The target is a single-stranded DNA-binding protein: MASISLAGTVTGKQGEPPVTVKQFDSGDSISTFSVVDREYVYSKPGEDAPGQFYRVEVRGKAAQIAADRLQRGDKVAVHGQLVQREYNGKTYLDVKNARVTYLEPRREAAGGGDAF

The starting antibody Fv is: VH: EVQLVQSGAEVKKPGASVKVSCKASGYTLTEHNMHWVRQAPGQGLEWIGYIYALRNRATYRRKFQGRVTMTADTSTSTVYMELSSLRSEDTAVYYCARGIDGPLGLSGFAYWGQGTLVTVSS VL: DVQVTQSPSSLSASVGDRVTITCRSSQSLLDMEGNNDLSWYLHKPGKAPQLLIYEASNRASGVPDRFSGSGSGTDFTLTISSLQPEDFATYYCQQDYSVPYTFGQGTKVEIK

Predicted complex (target, then binder):
Amino acid sequence: MASISLAGTVTGKQGEPPVTVKQFDSGDSISTFSVVDREYVYSKPGEDAPGQFYRVEVRGKAAQIAADRLQRGDKVAVHGQLVQREYNGKTYLDVKNARVTYLEPRREAAGGGDAF
Amino acid sequence: EVQLVQSGAEVKKPGASVKVSCKASGYTLTEHNMHWVRQAPGQGLEWIGYIYALRNRATYRRKFQGRVTMTADTSTSTVYMELSSLRSEDTAVYYCARGIDGPLGLSGFAYWGQGTLVTVSS
Amino acid sequence: DVQVTQSPSSLSASVGDRVTITCRSSQSLLDMEGNNDLSWYLHKPGKAPQLLIYEASNRASGVPDRFSGSGSGTDFTLTISSLQPEDFATYYCQQDYSVPYTFGQGTKVEIK
């Protein structure tokens, strides 16, 4: 079992919520979203670094918070279990049972919001 | 077995409103955005917008802003699209559609309702 | 907004022919995750559109092997390797890279 901590940027389709939520009959929830980390990948001059992508899964009440709060482009830190997955011949990295640290201020009315 | 079943054909006069329903089965409505696409006679496919059923919030293509309202009723697993101030050019077949679950999110519209013909004529 | 343009607008072909349809996007559809956000649909009058290809090259469930998609970035191709009688339809490409999602104008495939 591998553990990972990373900081990166929430990705997704422009104009859609970046978080998918599944709710179970038990009342539990799982939220999933993608994070890219571009700082540790070699790139050629004149090209953007390709980045390393992670699919992040968050459970329980934290899943609802992530679904309500995250937008494409938000900076986050993520800590969880690293698992490799294959789909359509491609290898993907999942961070399961993740904890999310929000690196952006909350989007609230002026003068009433907390800074992070 | 995902199925999307739409309400029946409608005939309306210019200036009226129409409300089309799309009942979803085989999945939980809040897990996927529901999109609406139309095709006018002799024309191609045109995306209208989507509803995020979990929060009952919609996003519309700019040309429909102010005339379209999408809502979701999770207790009946049904989404609605209402188009107001109808014009003759709104005559079209209207479809609800849901994206496929890919490993990184939604991709491609794999599931479609059977379509609802809305005819706007004087 | 991202626009996609198909070519040709229509074509005539015989059963057994190889058919190619192209789709060009006004900007790259290669997303940050390395997927090309381009889909292909088959549409017959009186029926709902049918997804053929998603992410430029993946066949949707139940789609025959004669359908294939290729391309990356801005230029994409749908190929029907051996046209069958049931393949007479209008074909659409569609970008799902960013809202608003947009369709090409369609390519009508007719039998000679």
């Amino acid at each position: 079992m591998a553990s990972i901590s990373l900081a990166g940027t929430v990705t997704g389709k422009q104009g859609e919520p970046p978080v998918t939520v599944k709710q179970f009959d038990s009342g539990d929830s799982i939220s999933t979203f993608s994070v890219v980390d571009r700082e540790y990948v070699y790139s050629k001059p004149g090209e953007d670094a390709p980045g390393q992508f992670y699919r992040v899964e968050v459970r329980g009440k934290a899943a609802q918070i992530a679904a309500d709060r995250l937008q494409r482009g938000d900076k986050v830190a993520v800590h969880g279990q690293l698992v490799q997955r294959e789909y359509n011949g491609k290898t993907y990295l999942d961070v399961k049972n993740a904890r999310v640290t929000y690196l952006e201020p909350r989007r609230e009315a002026a003068g009433g919001g907390d800074a992070f | 077995e995902v199925q999307l079943v739409q309400s029946g054909a409608e005939v309306k006069k210019p200036g009226a409103s129409v409300k089309v329903s799309c009942k979803a089965s085989g999945y939980t409505l809040t897990e996927h955005n529901m999109h609406w696409v139309r095709q006018a006679p002799g024309q191609g496919l045109e995306w209208i917008g989507y509803i995020y059923a979990l929060r009952n919030r919609a996003t519309y293509r700019r040309k429909f802003q102010g005339r379209v309202t999408m809502t979701a009723d999770t207790s009946t697993s049904t989404v609605y699209m209402e188009l107001s101030s109808l014009r003759s050019e709104d005559t079209a077949v209207y479809y609800c559609a849901r994206g496929i679950d890919g490993p990184l999110g939604l991709s491609g519209f794999a599931y479609w309702g059977q379509g609802t013909l809305v005819t706007v004529s004087s | 907004d991202v626009q996609v343009t198909q070519s040709p607008s229509s074509l005539s072909a015989s059963v057994g022919d190889r058919v190619t349809i192209t789709c060009r996007s006004s900007q790259s559809l290669l997303d940050m995750e390395g997927n090309n956000d381009l889909s292909w649909y088959l549409h017959k009058p009186g029926k709902a559109p049918q997804l053929l290809i998603y992410e430029a090259s993946n066949r949707a469930s139940g789609v025959p092997d004669r359908f294939s998609g290729s391309g990356s970035g801005t230029d994409f191709t749908l190929t029907i390797s051996s046209l069958q009688p049931e393949d007479f339809a209008t074909y659409y490409c569609q970008q799902d890279y960013s809202v608003p999602y947009t369709f090409g104008q369609g390519t009508k495939v007719e039998i000679k």

The starting site centres on the target's Lys13–Pro17 loop, with further contacts including Lys22, Asp68, Tyr87 and Tyr92. Numbering runs sequentially along each chain; antibody residues are marked heavy or light, and all others are the target's. Every structure and binding outcome here is computed, not measured.

Does valine in place of heavy Tyr52, with tryptophan in place of light Met32, compromise recognition?

Prediction: Yes, severely. The original residues pack against Pro17 and Thr11, respectively. The mutant has no reliable modelled pose, and neither mutation can be blamed alone.

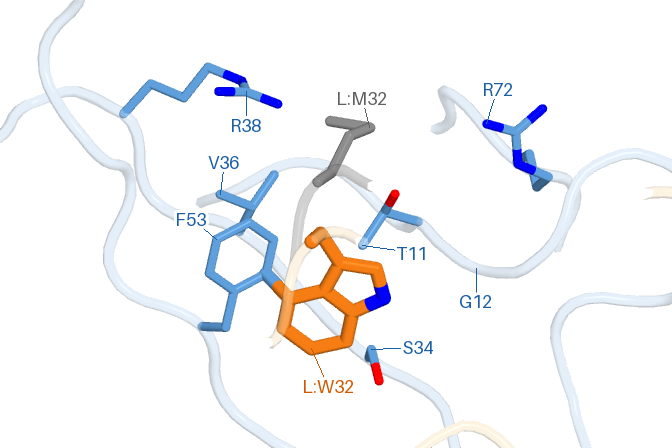
Tryptophan (orange) in place of light Met32 (gray), with target Thr11, Phe53 and Arg72 (blue). The close-ups each come from a single predicted structure, whose polar contacts are dashed; a bond that most other predictions lack is treated as absent in the text.

Is glutamate in place of heavy Pro103 bad news for binding?

Prediction: Yes, very bad news in the model. This CDR-H3 proline rests against Tyr87 and Tyr92. No convincing complex emerges, but a flexible, charged residue plausibly suits those aromatics less than a rigid, nonpolar ring.

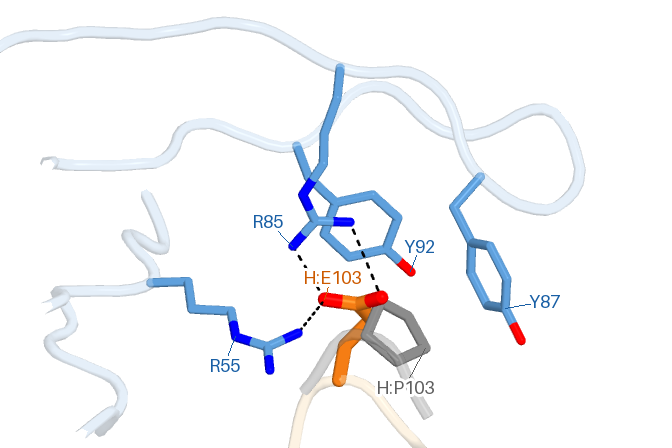
Glutamate in place of heavy Pro103, with target Arg85, Tyr87 and Tyr92.

Do glutamine in place of heavy Arg55 and histidine in place of light Val99 strengthen binding?

Prediction: No, computed binding weakens sharply. The arginine forms a salt bridge with Asp68, while the valine bonds to Gln14 backbone to backbone and touches Gly15. Losing the charge may matter, but the mutant's pose is too uncertain to tell.

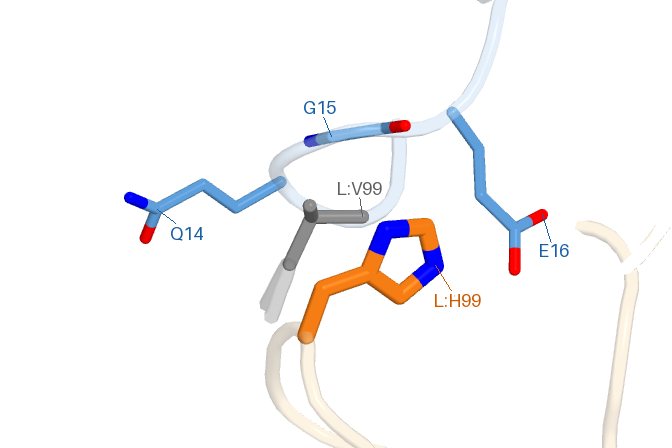
Histidine in place of light Val99, with target Gln14, Gly15 and Glu16.

Do tryptophan in place of heavy Tyr52 and glutamate in place of light Met32 cost any binding?

Prediction: No, predicted binding gains greatly, and this mutant becomes the incumbent, the design that further mutations build on. Tryptophan keeps the Pro17 packing, while glutamate trades Thr11 contact for a salt bridge with Arg72. Heavy Ala58 also gains a backbone bond to Asp114. Charge pairing plausibly helps, though neither mutation is tested alone.

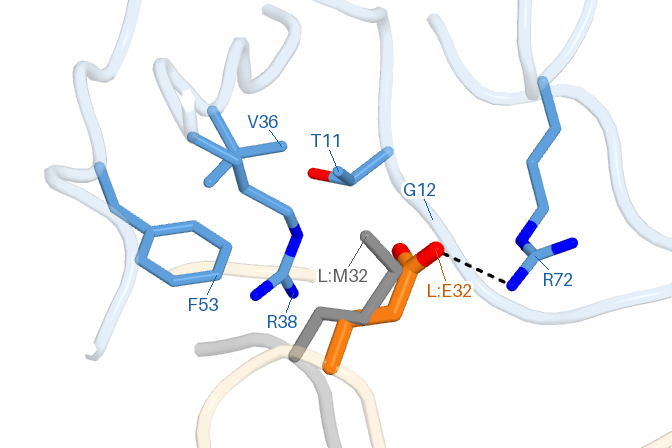
Glutamate in place of light Met32, with target Thr11, Arg38 and Arg72.

Would aspartate in place of light Glu33 hurt how the antibody sticks?

Prediction: No, little effect is expected. The shorter acid in CDR-L1 still touches Phe53 and adds a hydrogen bond to Thr11, while CDR-H3 gains some bonds and loses another. The incumbent stays.

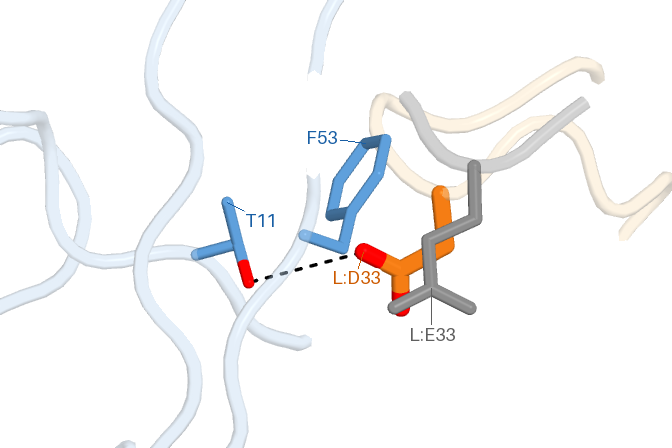
Aspartate in place of light Glu33, with target Thr11 and Phe53.

With arginine in place of heavy Tyr50 and tyrosine in place of light Asp96, is the antibody less sticky?

Prediction: Yes, far less sticky as modelled, with no dependable pose. The original tyrosine grips Gly15–Pro17, and the aspartate pairs with Lys13. Disturbing two holds on one loop is the likely problem.

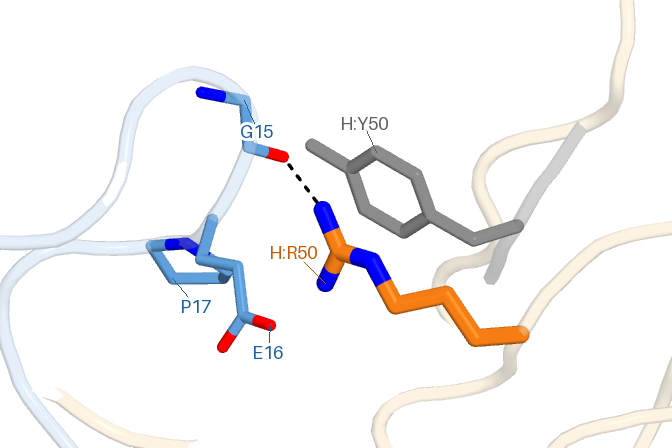
Arginine in place of heavy Tyr50, with target Gly15, Glu16 and Pro17.

Does isoleucine in place of both heavy Ala58 and heavy Leu106 compromise recognition?

Prediction: No, modelled recognition is essentially unaffected. Heavy position 58 keeps its bond to Asp114, presumably because it uses only backbone atoms. Heavy position 106 largely releases Lys13, while heavy Tyr60 gains packing on Asp114 and Ala115. Neither mutation is kept.

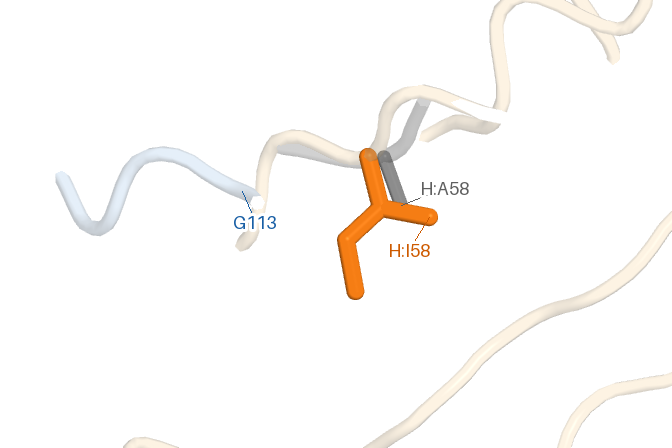
Isoleucine in place of heavy Ala58, with target Gly113.

Is tyrosine in place of heavy Gly105 bad news for binding?

Prediction: No, it is good news for computed binding, and this mutant becomes the incumbent. Glycine makes no lasting contact, whereas tyrosine hydrogen-bonds to the backbones of Thr11 and Pro18 and packs against both, plus Gly12, Lys13 and Ser34. Its ring appears to fill unused space. Elsewhere, heavy Thr30 gains a bond to Val21, and heavy Glu31 a salt bridge with Lys22.

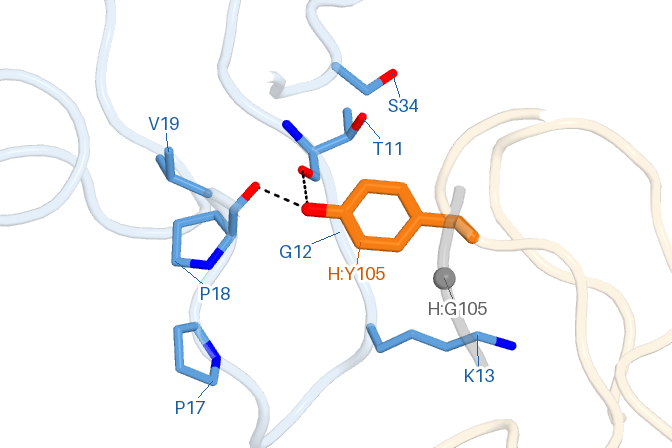
Tyrosine in place of heavy Gly105, with target Thr11, Lys13, Pro18 and Ser34.

Do arginine in place of heavy Tyr50 and phenylalanine in place of light Tyr101 give stronger binding than the incumbent's?

Prediction: No, modelled binding weakens greatly. Arginine keeps the bond to the Gly15 backbone but loses packing on Glu16 and Pro17. Phenylalanine still touches Glu16 but lacks the hydroxyl that bonds to it. Either loss could be responsible.

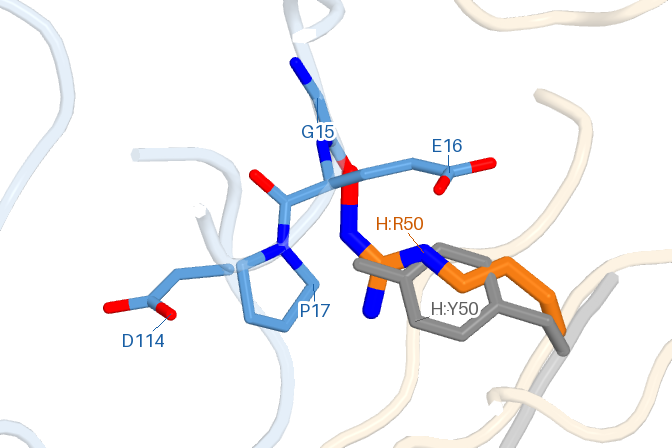
Arginine in place of heavy Tyr50, with target Gly15, Glu16, Pro17 and Asp114.

Do glycine in place of heavy Tyr105 and methionine in place of light Glu32 cost anything?

Prediction: Yes, predicted binding drops. Glycine gives up the tyrosine's contacts. Methionine packs against Thr9, Thr11 and Arg72 but cannot replace the glutamate's salt bridges, now to both Arg38 and Arg72. Both reversions may contribute.

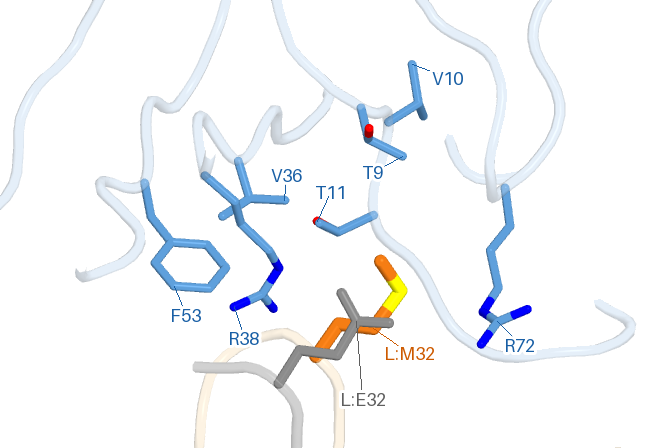
Methionine in place of light Glu32, with target Thr9, Thr11, Arg38 and Arg72.

Would proline in place of light Glu33 hurt the antibody's grip?

Prediction: No, no real effect is expected. The salt bridge to target Arg55 goes, but Phe53 packing remains. New CDR-H3 backbone bonds to Arg85 and Ser34 may compensate. The incumbent stays.

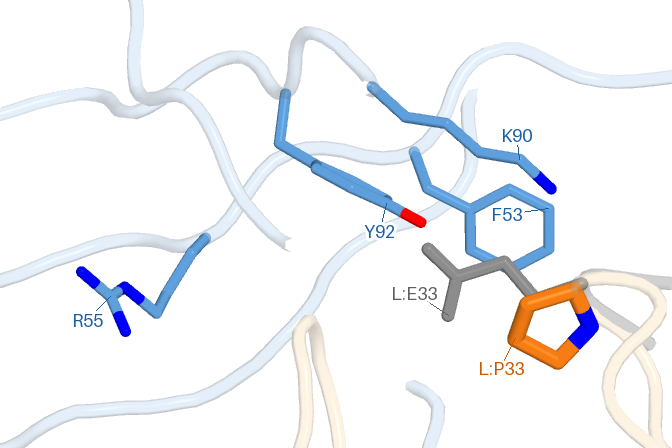
Proline in place of light Glu33, with target Phe53 and Arg55.

With phenylalanine in place of heavy Leu104 and proline in place of light Glu33, is the antibody less sticky?

Prediction: No, it is modelled as about equally sticky. Leucine lies against Thr20, Thr32 and Phe33, while phenylalanine finds other partners, including Phe53, Tyr54 and Tyr92, apparently an even trade. Proline again keeps Phe53 and loses the salt bridge. Neither is adopted.

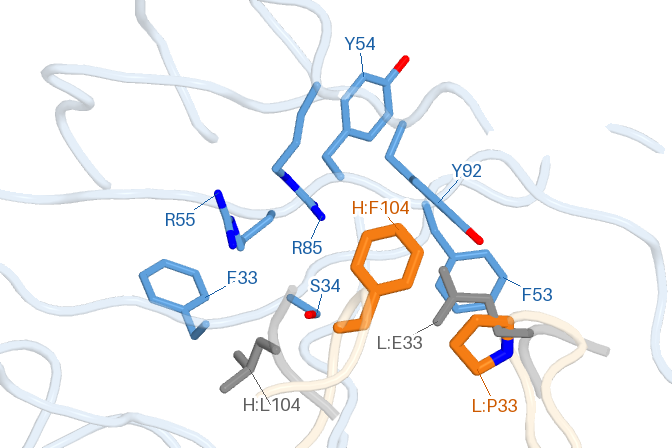
Phenylalanine in place of heavy Leu104 and proline in place of light Glu33, with target Phe53, Arg55 and Tyr92.

Does tyrosine in place of heavy Glu31 compromise recognition?

Prediction: Yes, computed recognition suffers. Tyrosine rests against Val21 and Lys22 but loses the backbone bond to the first and the salt bridge to the second. Packing seems a poor substitute at this CDR-H1 position.

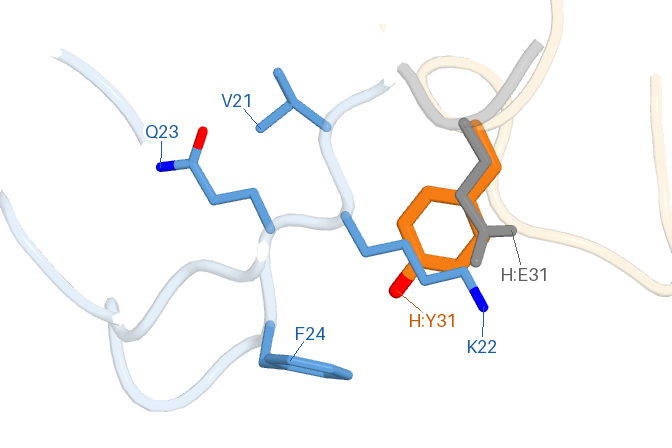
Tyrosine in place of heavy Glu31, with target Val21, Lys22 and Gln23.

Are methionine in place of heavy Thr59 and asparagine in place of light Tyr97 bad news?

Prediction: No, neither good nor bad for modelled binding. Methionine touches Gly15 instead of Asp114 and Phe116, and asparagine drops the hydrogen bond to Gln14. New Phe116 packing by heavy Trp52 and heavy Arg57 may offset this. The incumbent stands.

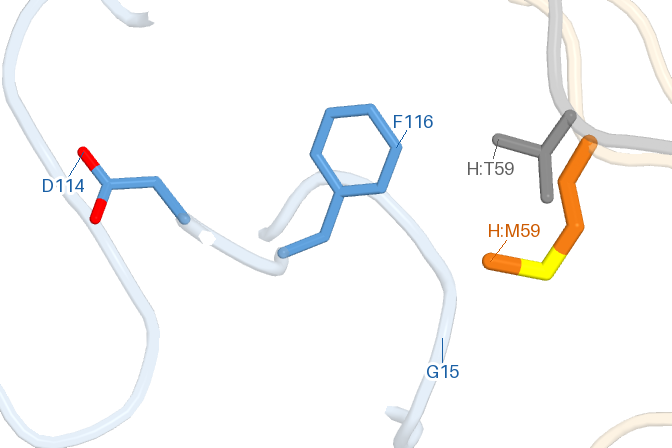
Methionine in place of heavy Thr59, with target Gly15, Asp114 and Phe116.

Does aspartate in place of heavy Glu31 bring about stronger binding?

Prediction: No, predicted binding weakens. Aspartate touches Lys22 and bonds to the Gln23 backbone, but the salt bridge and the Val21 bond disappear. Since the charge is unchanged, glutamate's extra reach probably matters.

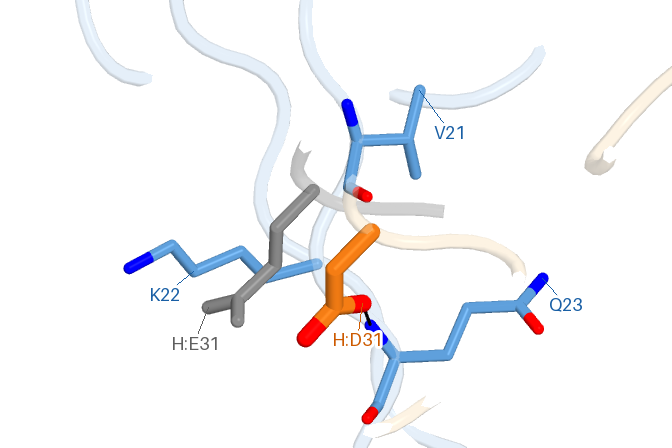
Aspartate in place of heavy Glu31, with target Val21, Lys22 and Gln23.

Do alanine in place of heavy Tyr50 and phenylalanine in place of light Tyr97 cost any binding?

Prediction: Yes, the computed loss is large. Alanine abandons Gly15–Pro17, phenylalanine loses the Gln14 bond, and heavy Asn33 no longer bonds to Glu16. Because the light Asn97 mutant tolerates losing Gln14, alanine is the likelier cause.

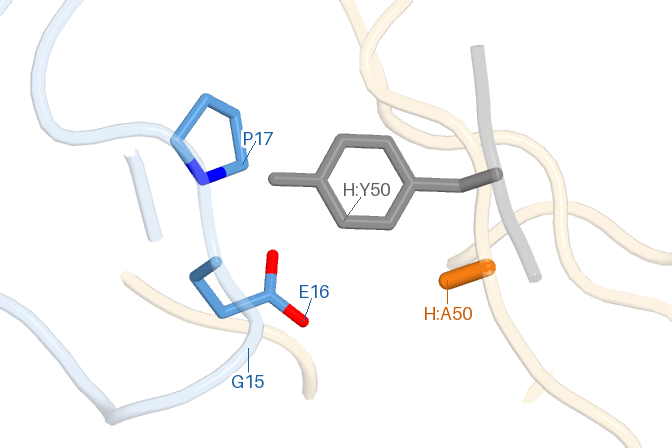
Alanine in place of heavy Tyr50, with target Gly15, Glu16 and Pro17.

Would tyrosine in place of heavy Thr30 hurt how the antibody sticks?

Prediction: Yes, it is expected to hurt. Threonine hydrogen-bonds to the Val21 backbone, whereas tyrosine leans on Gln23 instead. Its hydroxyl probably sits too far out to make the same bond.

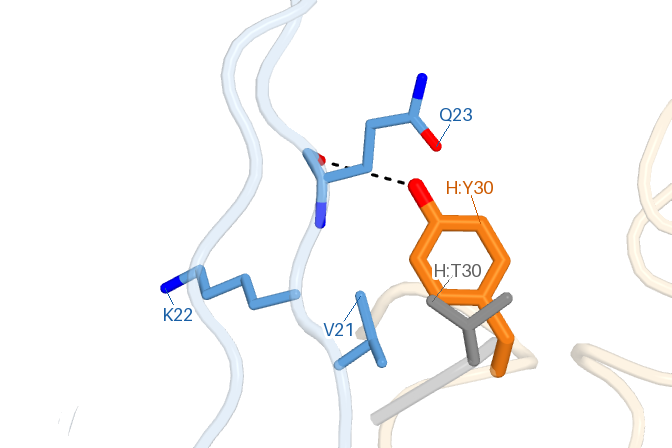
Tyrosine in place of heavy Thr30, with target Val21, Lys22 and Gln23.

The best design, predicted to bind far better than the start, carries heavy Trp52, heavy Tyr105 and light Glu32: VH: EVQLVQSGAEVKKPGASVKVSCKASGYTLTEHNMHWVRQAPGQGLEWIGYIWALRNRATYRRKFQGRVTMTADTSTSTVYMELSSLRSEDTAVYYCARGIDGPLYLSGFAYWGQGTLVTVSS VL: DVQVTQSPSSLSASVGDRVTITCRSSQSLLDEEGNNDLSWYLHKPGKAPQLLIYEASNRASGVPDRFSGSGSGTDFTLTISSLQPEDFATYYCQQDYSVPYTFGQGTKVEIK

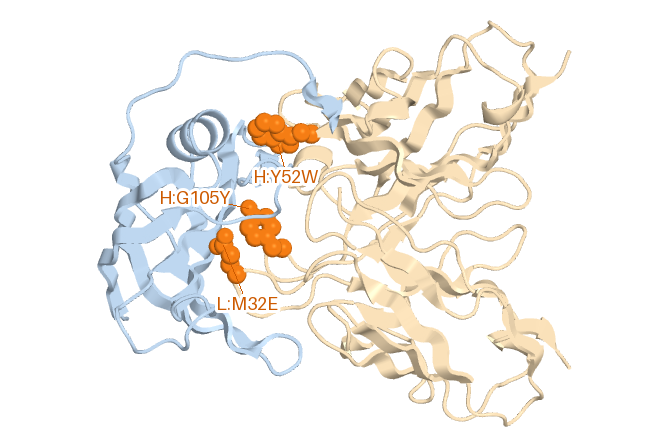
The final complex, with the target pale blue, the antibody pale orange and the changed side chains as orange spheres.

The predictions favor a firm hold on the target's Thr11–Pro18 loop: tyrosines at heavy 50 and heavy 105, an aromatic ring at heavy 52, acids at light 37 and light 96 for Lys13, and hydrogen-bond donors at heavy 33 and light 101 for Glu16. Around it, they favor light Glu32 facing Arg38 and Arg72, heavy Glu31 reaching Lys22, heavy Thr30 bonding to Val21, heavy Arg55 pairing with Asp68, and heavy Pro103 against the target's tyrosines. Several of these preferences rest only on contacts or paired mutations.

The substitutions tried at light 33 and heavy 58, 59, 104 and 106 make little difference. The predictions argue against removing the ring of heavy Tyr50, putting an acid at heavy 103, shortening or neutralizing heavy Glu31, and placing a bulky aromatic at heavy 30.